# Reading a nanobody interface with NrdR

The target is the transcriptional repressor NrdR from Prochlorococcus: MQCPTCQNTDSRVLESRSADTGKSVRRRRECLNCSFRFTTYERVETMPISVLKKDGSRELFNKDKLVTGISRACEKTTFSREAIIDFVDSIESQIIQDSNKDIKSSQIGELILKGLRKENEVAYIRYASVYRKFNGVKDFVSTLESLKGSSKNELASIL

The starting binder is a nanobody (VHH) of 119 residues: EVQLVESGGGVVQPGGSLRLSCAASGSIDDILLSAWYRQAPGKQRELVALIIIDGEIDSADSVKGRFTISRVNAKDTVYLQMNSLRPEDTALYYCYMVVVRRGKIEKYWGQGTLVTVSS

Computed backbone of the complex, before any changes:
Amino acid sequence: MQCPTCQNTDSRVLESRSADTGKSVRRRRECLNCSFRFTTYERVETMPISVLKKDGSRELFNKDKLVTGISRACEKTTFSREAIIDFVDSIESQIIQDSNKDIKSSQIGELILKGLRKENEVAYIRYASVYRKFNGVKDFVSTLESLKGSSKNELASIL
Amino acid sequence: EVQLVESGGGVVQPGGSLRLSCAASGSIDDILLSAWYRQAPGKQRELVALIIIDGEIDSADSVKGRFTISRVNAKDTVYLQMNSLRPEDTALYYCYMVVVRRGKIEKYWGQGTLVTVSS
Repeated sequence: MQCPTCQNTDSRVLESRSADTGKSVRRRRECLNCSFRFTTYERVETMPISVLKKDGSRELFNKDKLVTGISRACEKTTFSREAIIDFVDSIESQIIQDSNKDIKSSQIGELILKGLRKENEVAYIRYASVYRKFNGVKDFVSTLESLKGSSKNELASIL
Repeated sequence: EVQLVESGGGVVQPGGSLRLSCAASGSIDDILLSAWYRQAPGKQRELVALIIIDGEIDSADSVKGRFTISRVNAKDTVYLQMNSLRPEDTALYYCYMVVVRRGKIEKYWGQGTLVTVSS
């Protein structure tokens, strides 16, 4: 680590402590040439996830954007904000494992829909209706019928 | 609990008109699908018309051009305008809704309203 004063690369660590909720290490260093003391931060280098959009442009994967979009679809549901954040974290982890940090936006949408169908069917149908074109009324009805809804006031057979 | 309350049934002459209404009572977060079904004596219940959350509709061929489904979201109410009524339209008409309530998908049927087309 190059000394800010004399540019010597030899220094000793005087103190280390966790910083940024354990995501970095703060180190107090002393230059072995000129005794100047300085602070460094060390963190795991992570490559951002690149998202290829339909128009051919690229953007960085943004968890907050996904949380916001899913939260909008999940209004008036039992799918809590904490559960949405955990769900998006799982999507991010799956992207890192499977796509080596490069993914199409359509693939993210497919992962979200697949996961939502498993986690919360109301969130699924709402998200799909906002962010996915159903292929007509029949597609919507078929999708809705495939969900595990319950009948509450069935007509009783009377005799 | 949610209940669907139909109204507007009655006796009408051939060629006449009726307007059915179905109001959901109780707390509903959203209506995903609303439909009217009918059942004539000795026949199976059949779909008459439906409307989905985005406003798209579908209806049975036997009623196209004569019956129009519509809704008023602020009132949780769906309507069926029935024009040019025929004797074969005589049936018990049921309201059906698929809703979101307390974060779950729930399906409800009304008890029915009778439509009789006769002179």

The site centers on a hydrophobic helical surface of the target, made of Val122, Ile125, Val137, Phe140, Val141 and Leu144, with Arg126 beside it. All three of the nanobody's binding loops (CDRs) reach this surface, and CDR3 also forms backbone hydrogen bonds with target Ser150 and Lys152.

Every gain, loss or lack of change described here, like every structure, comes from computation rather than measurement. Edits are always to the binder, and each variant is built on and compared with the best design so far. Numbering runs sequentially along each chain, without an antibody scheme.

## The helical surface and the loop around Ser150

In CDR3, Gly103 grazes target Lys76, Thr78 and Val122, Ile105 rests on target Leu147 and Gly149, and Tyr108 lies against target Lys152. What does G103K + I105V + Y108H do?

Prediction: The variant comes out behind the starting design. It cannot be placed reliably on the target, so its contacts are unknown. Valine may reach Leu147 less well than isoleucine, but no edit is tested alone.

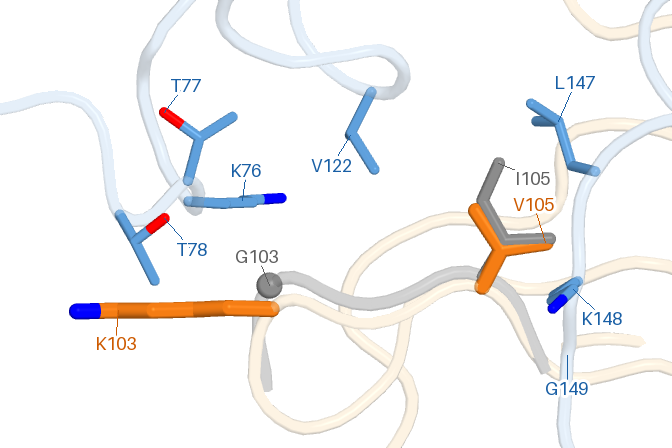
I105V and G103K near target Thr78, Val122, Leu147 and Gly149, with old side chains in gray, new ones in orange and target residues in blue. Dashes in these pictures mark polar contacts in a single prediction; the text counts only contacts that most of the models share.

Leu32 in CDR1 touches target Ile125 and Leu144, while Leu50 in CDR2 touches target Val137 and Val141. How does L32V + L50I + Y108E fare, reshaping both and putting an acid beside target Lys152?

Prediction: These edits are expected to weaken binding, and no dependable arrangement of the complex emerges. Valine and isoleucine branch closer to the backbone than leucine, so they may fit differently despite being hydrophobic.

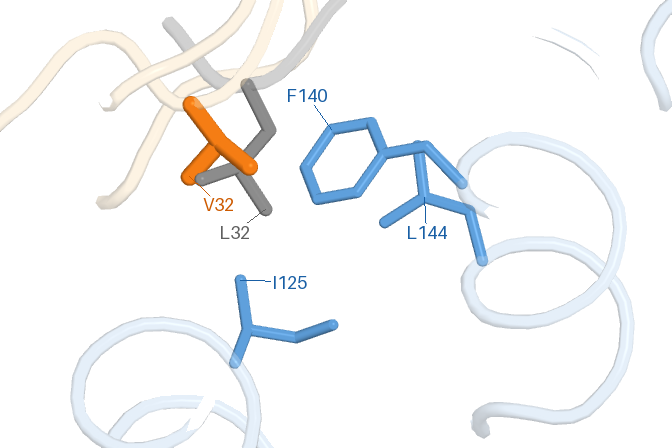
L32V beside target Ile125, Phe140 and Leu144.

Asp58 in CDR2 leans on target Val137. Lys107 in CDR3 touches target Gly149 and pairs its backbone with target Ser150 and Lys152. What follows from D58N + G103K + K107R?

Prediction: The combination is harmless but brings no gain, so it is not kept. The binder shifts, with Asn58 touching target Val137 and Leu159, Lys103 meeting target Thr78, and Arg107 hydrogen-bonding to the backbone of target Leu144. The new contacts may simply offset the old.

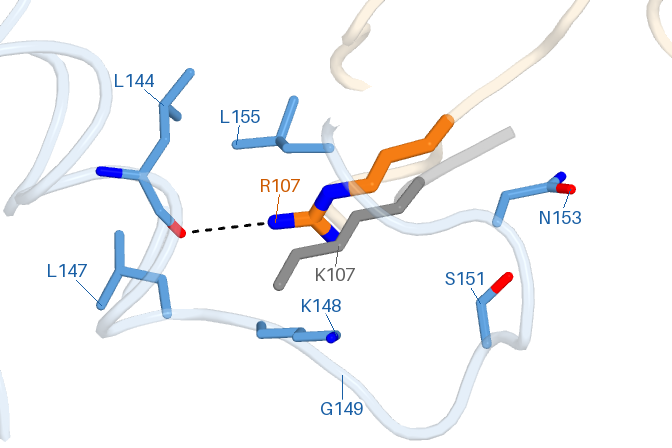
K107R among target Leu144, Gly149, Ser151 and Leu155.

Val98 in CDR3 sits on target Leu144. What happens when L50F + V98Y + G103I enlarges it, along with the leucine on target Val137 and the glycine near target Val122?

Prediction: This variant is inferior by the score and has no trustworthy placement. Two new aromatic rings may crowd the helical surface, though there are no contacts to confirm this.

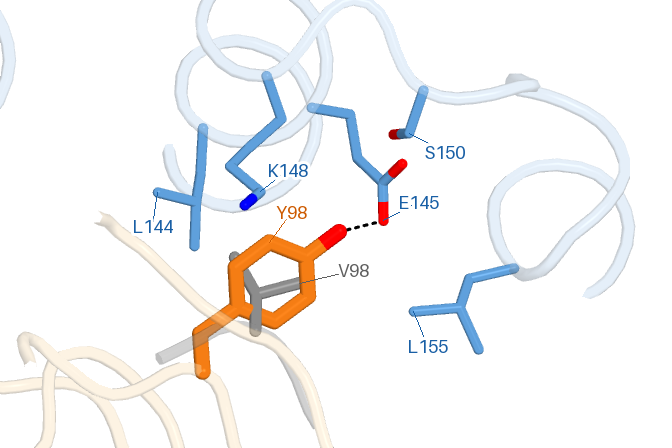
V98Y near target Leu144, Glu145 and Leu155.

Binder Leu50, Asp58 and Val98 together cover target Val137, Val141 and Leu144. How does that patch respond to the small polar side chains of L50D + D58S + V98T?

Prediction: The edits are predicted to impair binding, and the binder's position becomes uncertain. A plausible cause is the cost of stripping water from polar groups, especially the charged Asp50, against a surface that offers them no partners.

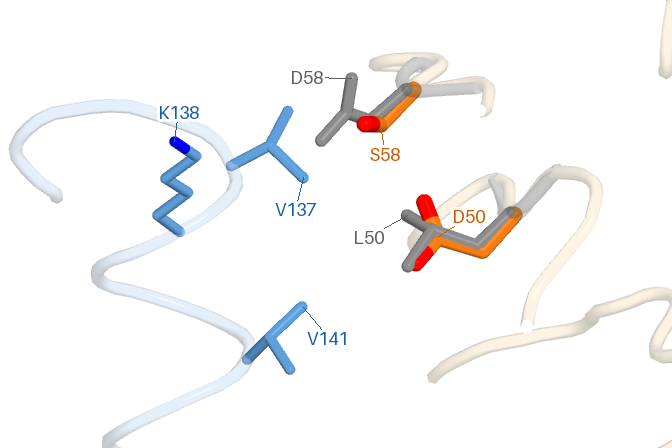
L50D and D58S, overlaid on the earlier design's pose, near target Val137, Lys138 and Val141.

Leu33 in CDR1 touches target Leu144. Binder Glu106 and Tyr108 both lie against target Lys152, the glutamate forming a salt bridge. What is the effect of L33M + E106G + Y108G?

Prediction: The variant comes out about level and is set aside. Met33 touches target Val141 and Leu144, while neither glycine holds a lasting contact. The side-chain contacts with Lys152 seem dispensable, unless the methionine compensates for them.

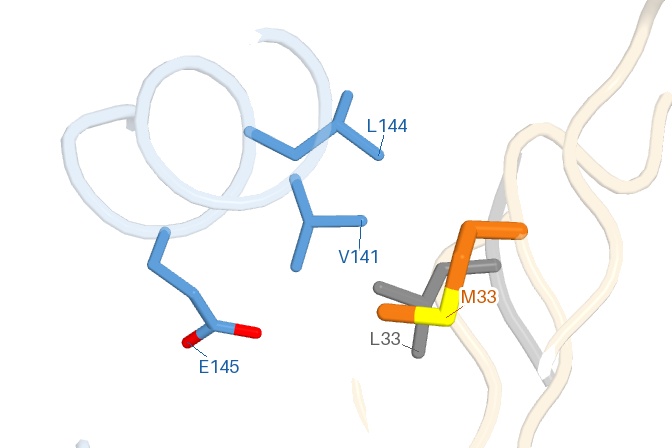
L33M beside target Val141, Leu144 and Glu145.

In CDR2, Ile52 touches target Val137 and Phe140, and Ile53 also meets Phe140. Lys104 in CDR3 only brushes target Val122. Where does I52V + I53M + K104L land?

Prediction: It is roughly equal by the score, so the starting design stays. Val52 and Met53 both contact Phe140, though Val52 no longer reaches Val137, and Leu104 remains peripheral. The aromatic ring appears to accept several aliphatic partners.

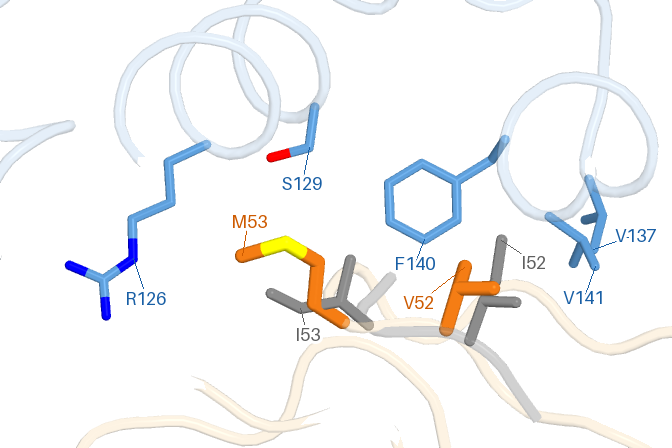
I52V and I53M around target Ser129, Val137 and Phe140.

## CDR3 and its neighbors

Binder Val100 rests on target Val122, while Tyr96 and Arg102, also in CDR3, have no consistent partner. What does Y96W + V100I + R102D bring?

Prediction: The set is predicted to strengthen binding and becomes the best design so far. In a shifted pose, Trp96 lies against target Ser151, Glu154 and Leu155, Ile100 touches target Val122 and Arg126, and Asp102 stays free. In the binder's framework, Tyr37 gains target Glu154 and Leu47 gains target Ile158, while Leu33 in CDR1 loses target Leu144. Broader coverage of the target's C-terminal helix is a likely reason, though the edits share the credit.

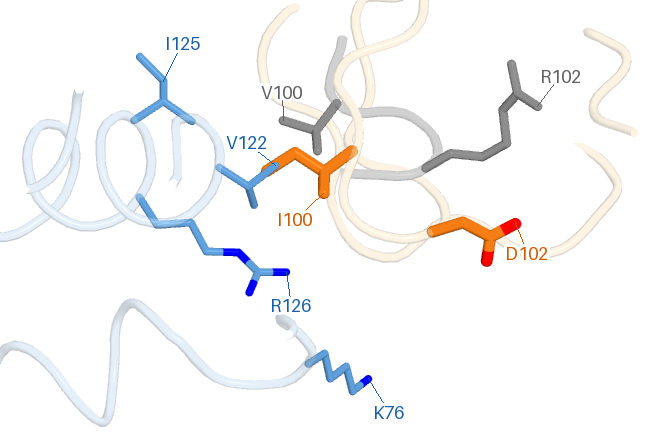
V100I and R102D with target Lys76, Val122, Ile125 and Arg126.

In this new design, binder Ile53 touches target Phe140, Gly103 skims target Val122, and Lys107 hydrogen-bonds to target Gly149, Ser150 and Ser151. How does I53V + G103N + K107G compare?

Prediction: It comes out ahead, and all three edits carry forward. Val53 keeps Phe140, Asn103 lightly meets target Thr77, Thr78, Asn120 and Val122, and Gly107 bonds through its backbone to Ser150 and Ser151. Glycine's flexibility may help the chains settle together. Elsewhere, binder Leu33 regains target Leu144, Trp96 adds target Ile158 and Trp109 bonds to target Glu154, while binder Tyr37 and Asp58 lose their hold on the C-terminal helix.

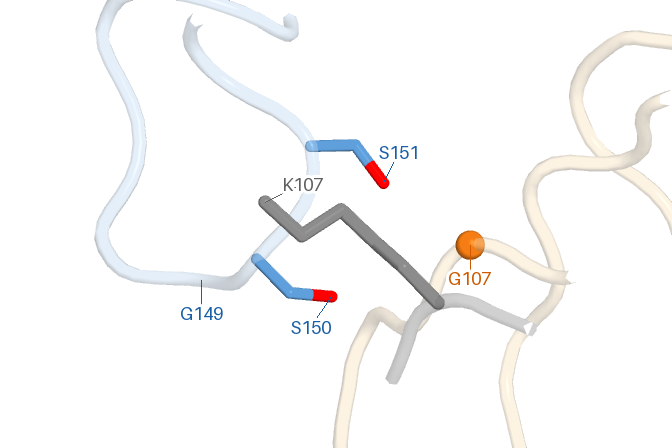
K107G alongside target Gly149, Ser150 and Ser151.

Binder Leu33 now sits on target Leu144, Asp54 in CDR2 has no regular contact, and Glu106 grazes target Ser150 and Ser151. What comes of L33F + D54Y + E106N?

Prediction: The variant is far inferior by the score, with no reliable bound arrangement. Since flexible methionine is tolerated at position 33, a rigid ring may fit poorly there, but the other edits could contribute.

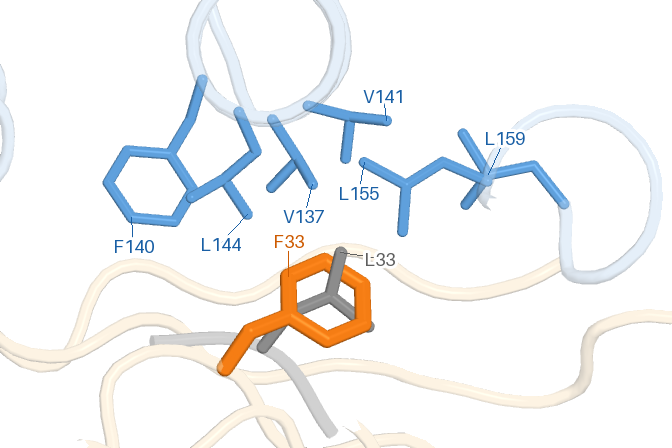
L33F among target Phe140, Val141, Leu144 and Leu155.

Binder Leu32, Ile52 and Val53 surround target Phe140, with Leu32 also on target Ile125 and Ile52 on target Val137. How does L32F + I52M + V53N turn out?

Prediction: It falls far behind. The binder moves, Phe32 adds target Ser129, Met52 trades Val137 for target Arg132, and Asn53 loses contact. Binder Tyr37 and Trp96 find new partners, including target Glu145, but Leu33, Leu50 and Asp58 let go of target Leu144, Ile158 and Val137, respectively. Added bulk and a polar residue around Phe140 may dislodge the hydrophobic cluster.

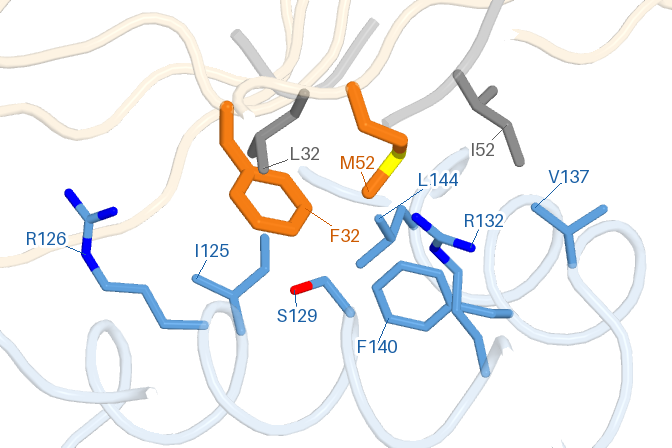
L32F and I52M near target Ile125, Ser129, Arg132 and Phe140.

Binder Trp96 spans target Ser151, Glu154, Leu155 and Ile158, whereas binder Asn103 and Glu106 make only glancing contacts. What does W96N + N103T + E106Q change?

Prediction: Together the edits are expected to be harmful. Asn96 hardly reaches Ile158, Thr103 rests on target Thr77, and Gln106 is unengaged. Binder Val98 gains target Leu155, but Gly107 loses its backbone bonds and Leu50 loses target Ile158. Removing the broad tryptophan ring is the likeliest cause.

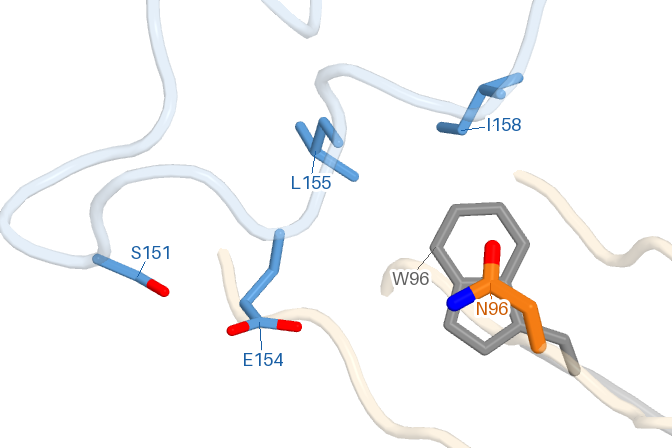
W96N facing target Ser151, Glu154, Leu155 and Ile158.

## Around target Arg126 and Val137

Asp30 in CDR1 forms a salt bridge with target Arg126, binder Asp54 is unpaired, and binder Lys104 brushes target Val122. What is the result of D30M + D54N + K104E?

Prediction: This variant is superior by the score and becomes the best design so far. Met30 lies against Arg126, while Asn54 and Glu104 stay peripheral. Binder Asn103 settles onto target Val122, and Ile105 onto target Ile125 and Leu147. Packing along arginine's long side chain may replace an exposed salt bridge at little cost, though the gain could also come from the closer CDR3 fit.

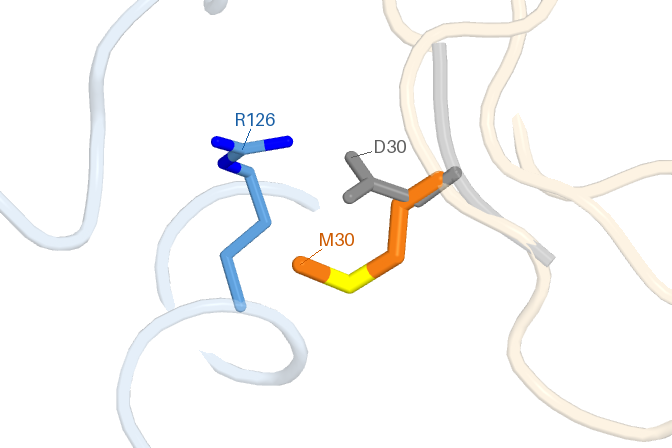
D30M next to target Arg126.

Binder Met30 and Ile100 now share target Arg126, with Ile100 also on target Val122 and Ile125. Glu56 in CDR2 skims target Gly136 and Val137. How does M30G + E56Q + I100L do?

Prediction: The edits are predicted to weaken binding. Gly30 makes no lasting contact, Leu100 misses Ile125, and Gln56 stays at the margin. Thinner packing on this target helix is a reasonable explanation.

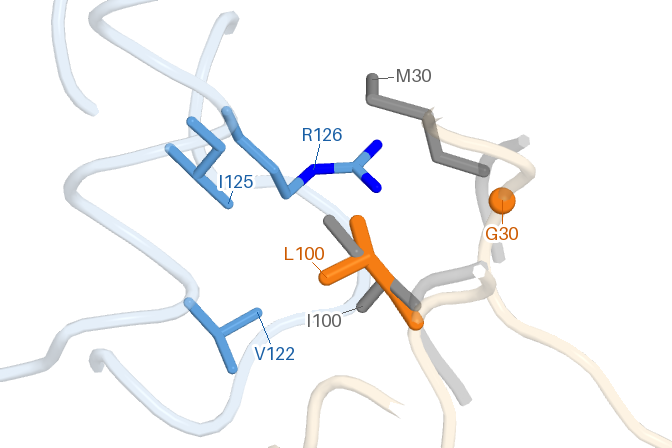
I100L and M30G with target Val122, Ile125 and Arg126.

With binder Met30 on target Arg126, Ile52 on target Val137 and Phe140, and Glu56 near target Gly136, what does M30W + I52E + E56T do?

Prediction: It is expected to impair binding greatly, and no credible placement is found. A charge at position 52 probably suits its hydrophobic partners poorly, although the bulk of Trp30 may also matter.

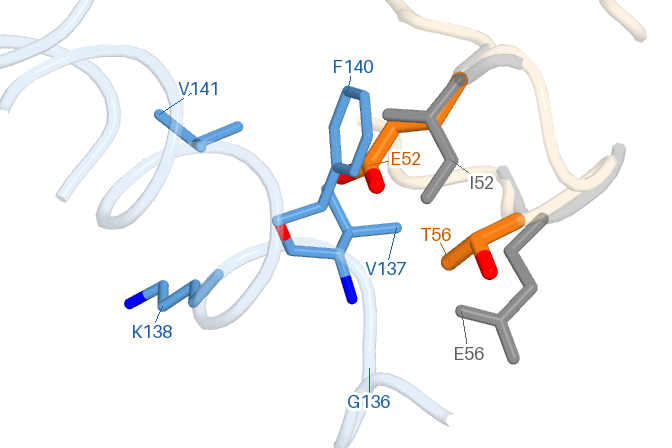
I52E and E56T, overlaid on the earlier design's pose, near target Gly136, Val137 and Phe140.

Asp29 in CDR1 lightly touches target Lys76 and Arg126. In CDR2, Ile57 grazes target Val137 and Asp58 rests on it. What about D29S + I57F + D58L?

Prediction: The variant comes out about even and is not adopted. Ser29 hydrogen-bonds to Arg126, Phe57 stays marginal, and Leu58 contacts Val137 while binder Leu50 loses it. The added hydrophobic bulk may only redistribute the packing.

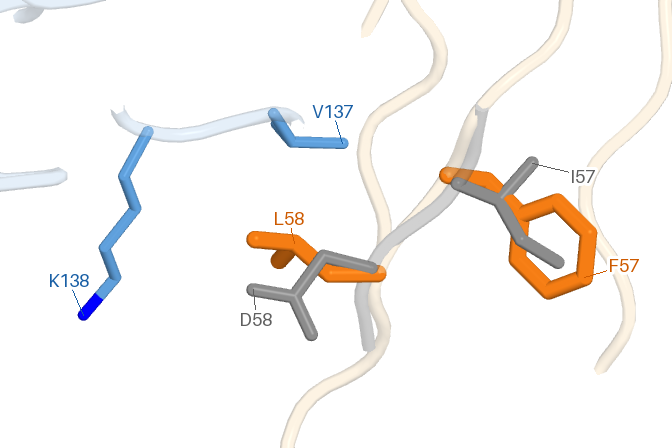
D58L and I57F beside target Val137 and Lys138.

## The whole interface

The best design overall carries D30M + I53V + D54N + Y96W + V100I + R102D + G103N + K104E + K107G. It comes out far ahead of the start in the prediction, with moderate confidence in its modelled interface.

Its sequence is: EVQLVESGGGVVQPGGSLRLSCAASGSIDMILLSAWYRQAPGKQRELVALIIVNGEIDSADSVKGRFTISRVNAKDTVYLQMNSLRPEDTALYYCWMVVIRDNEIEGYWGQGTLVTVSS

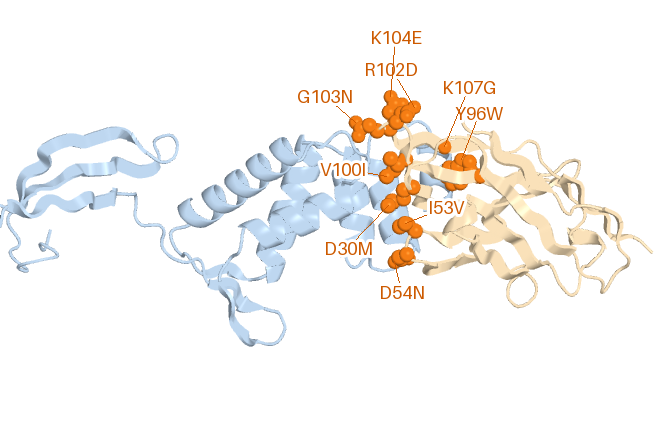
The final complex, with the target in pale blue, the binder in pale orange and side chains that differ from the start as orange spheres.

Because the edits come in groups, preferences at single positions are inferences. The predictions favor medium-sized aliphatic side chains at binder positions 32, 33, 50, 52 and 53, covering target Ile125, Val137, Phe140 and Leu144. They also favor binder Met30 and Ile100 around target Arg126, and Ile105 on target Ile125 and Leu147.

Toward the target's C-terminus, they favor a broad ring at binder position 96, supported by framework Leu47 and Trp109, and a glycine at 107 whose backbone bonds to target Ser150 and Ser151. Binder positions 29, 57, 58 and 104 look permissive, and neither starting salt bridge appears essential. The changes to avoid are charged or polar residues at 50, 52 and 53, aromatic rings at 32, 33, 50 and 98, and much smaller side chains at 30 and 96.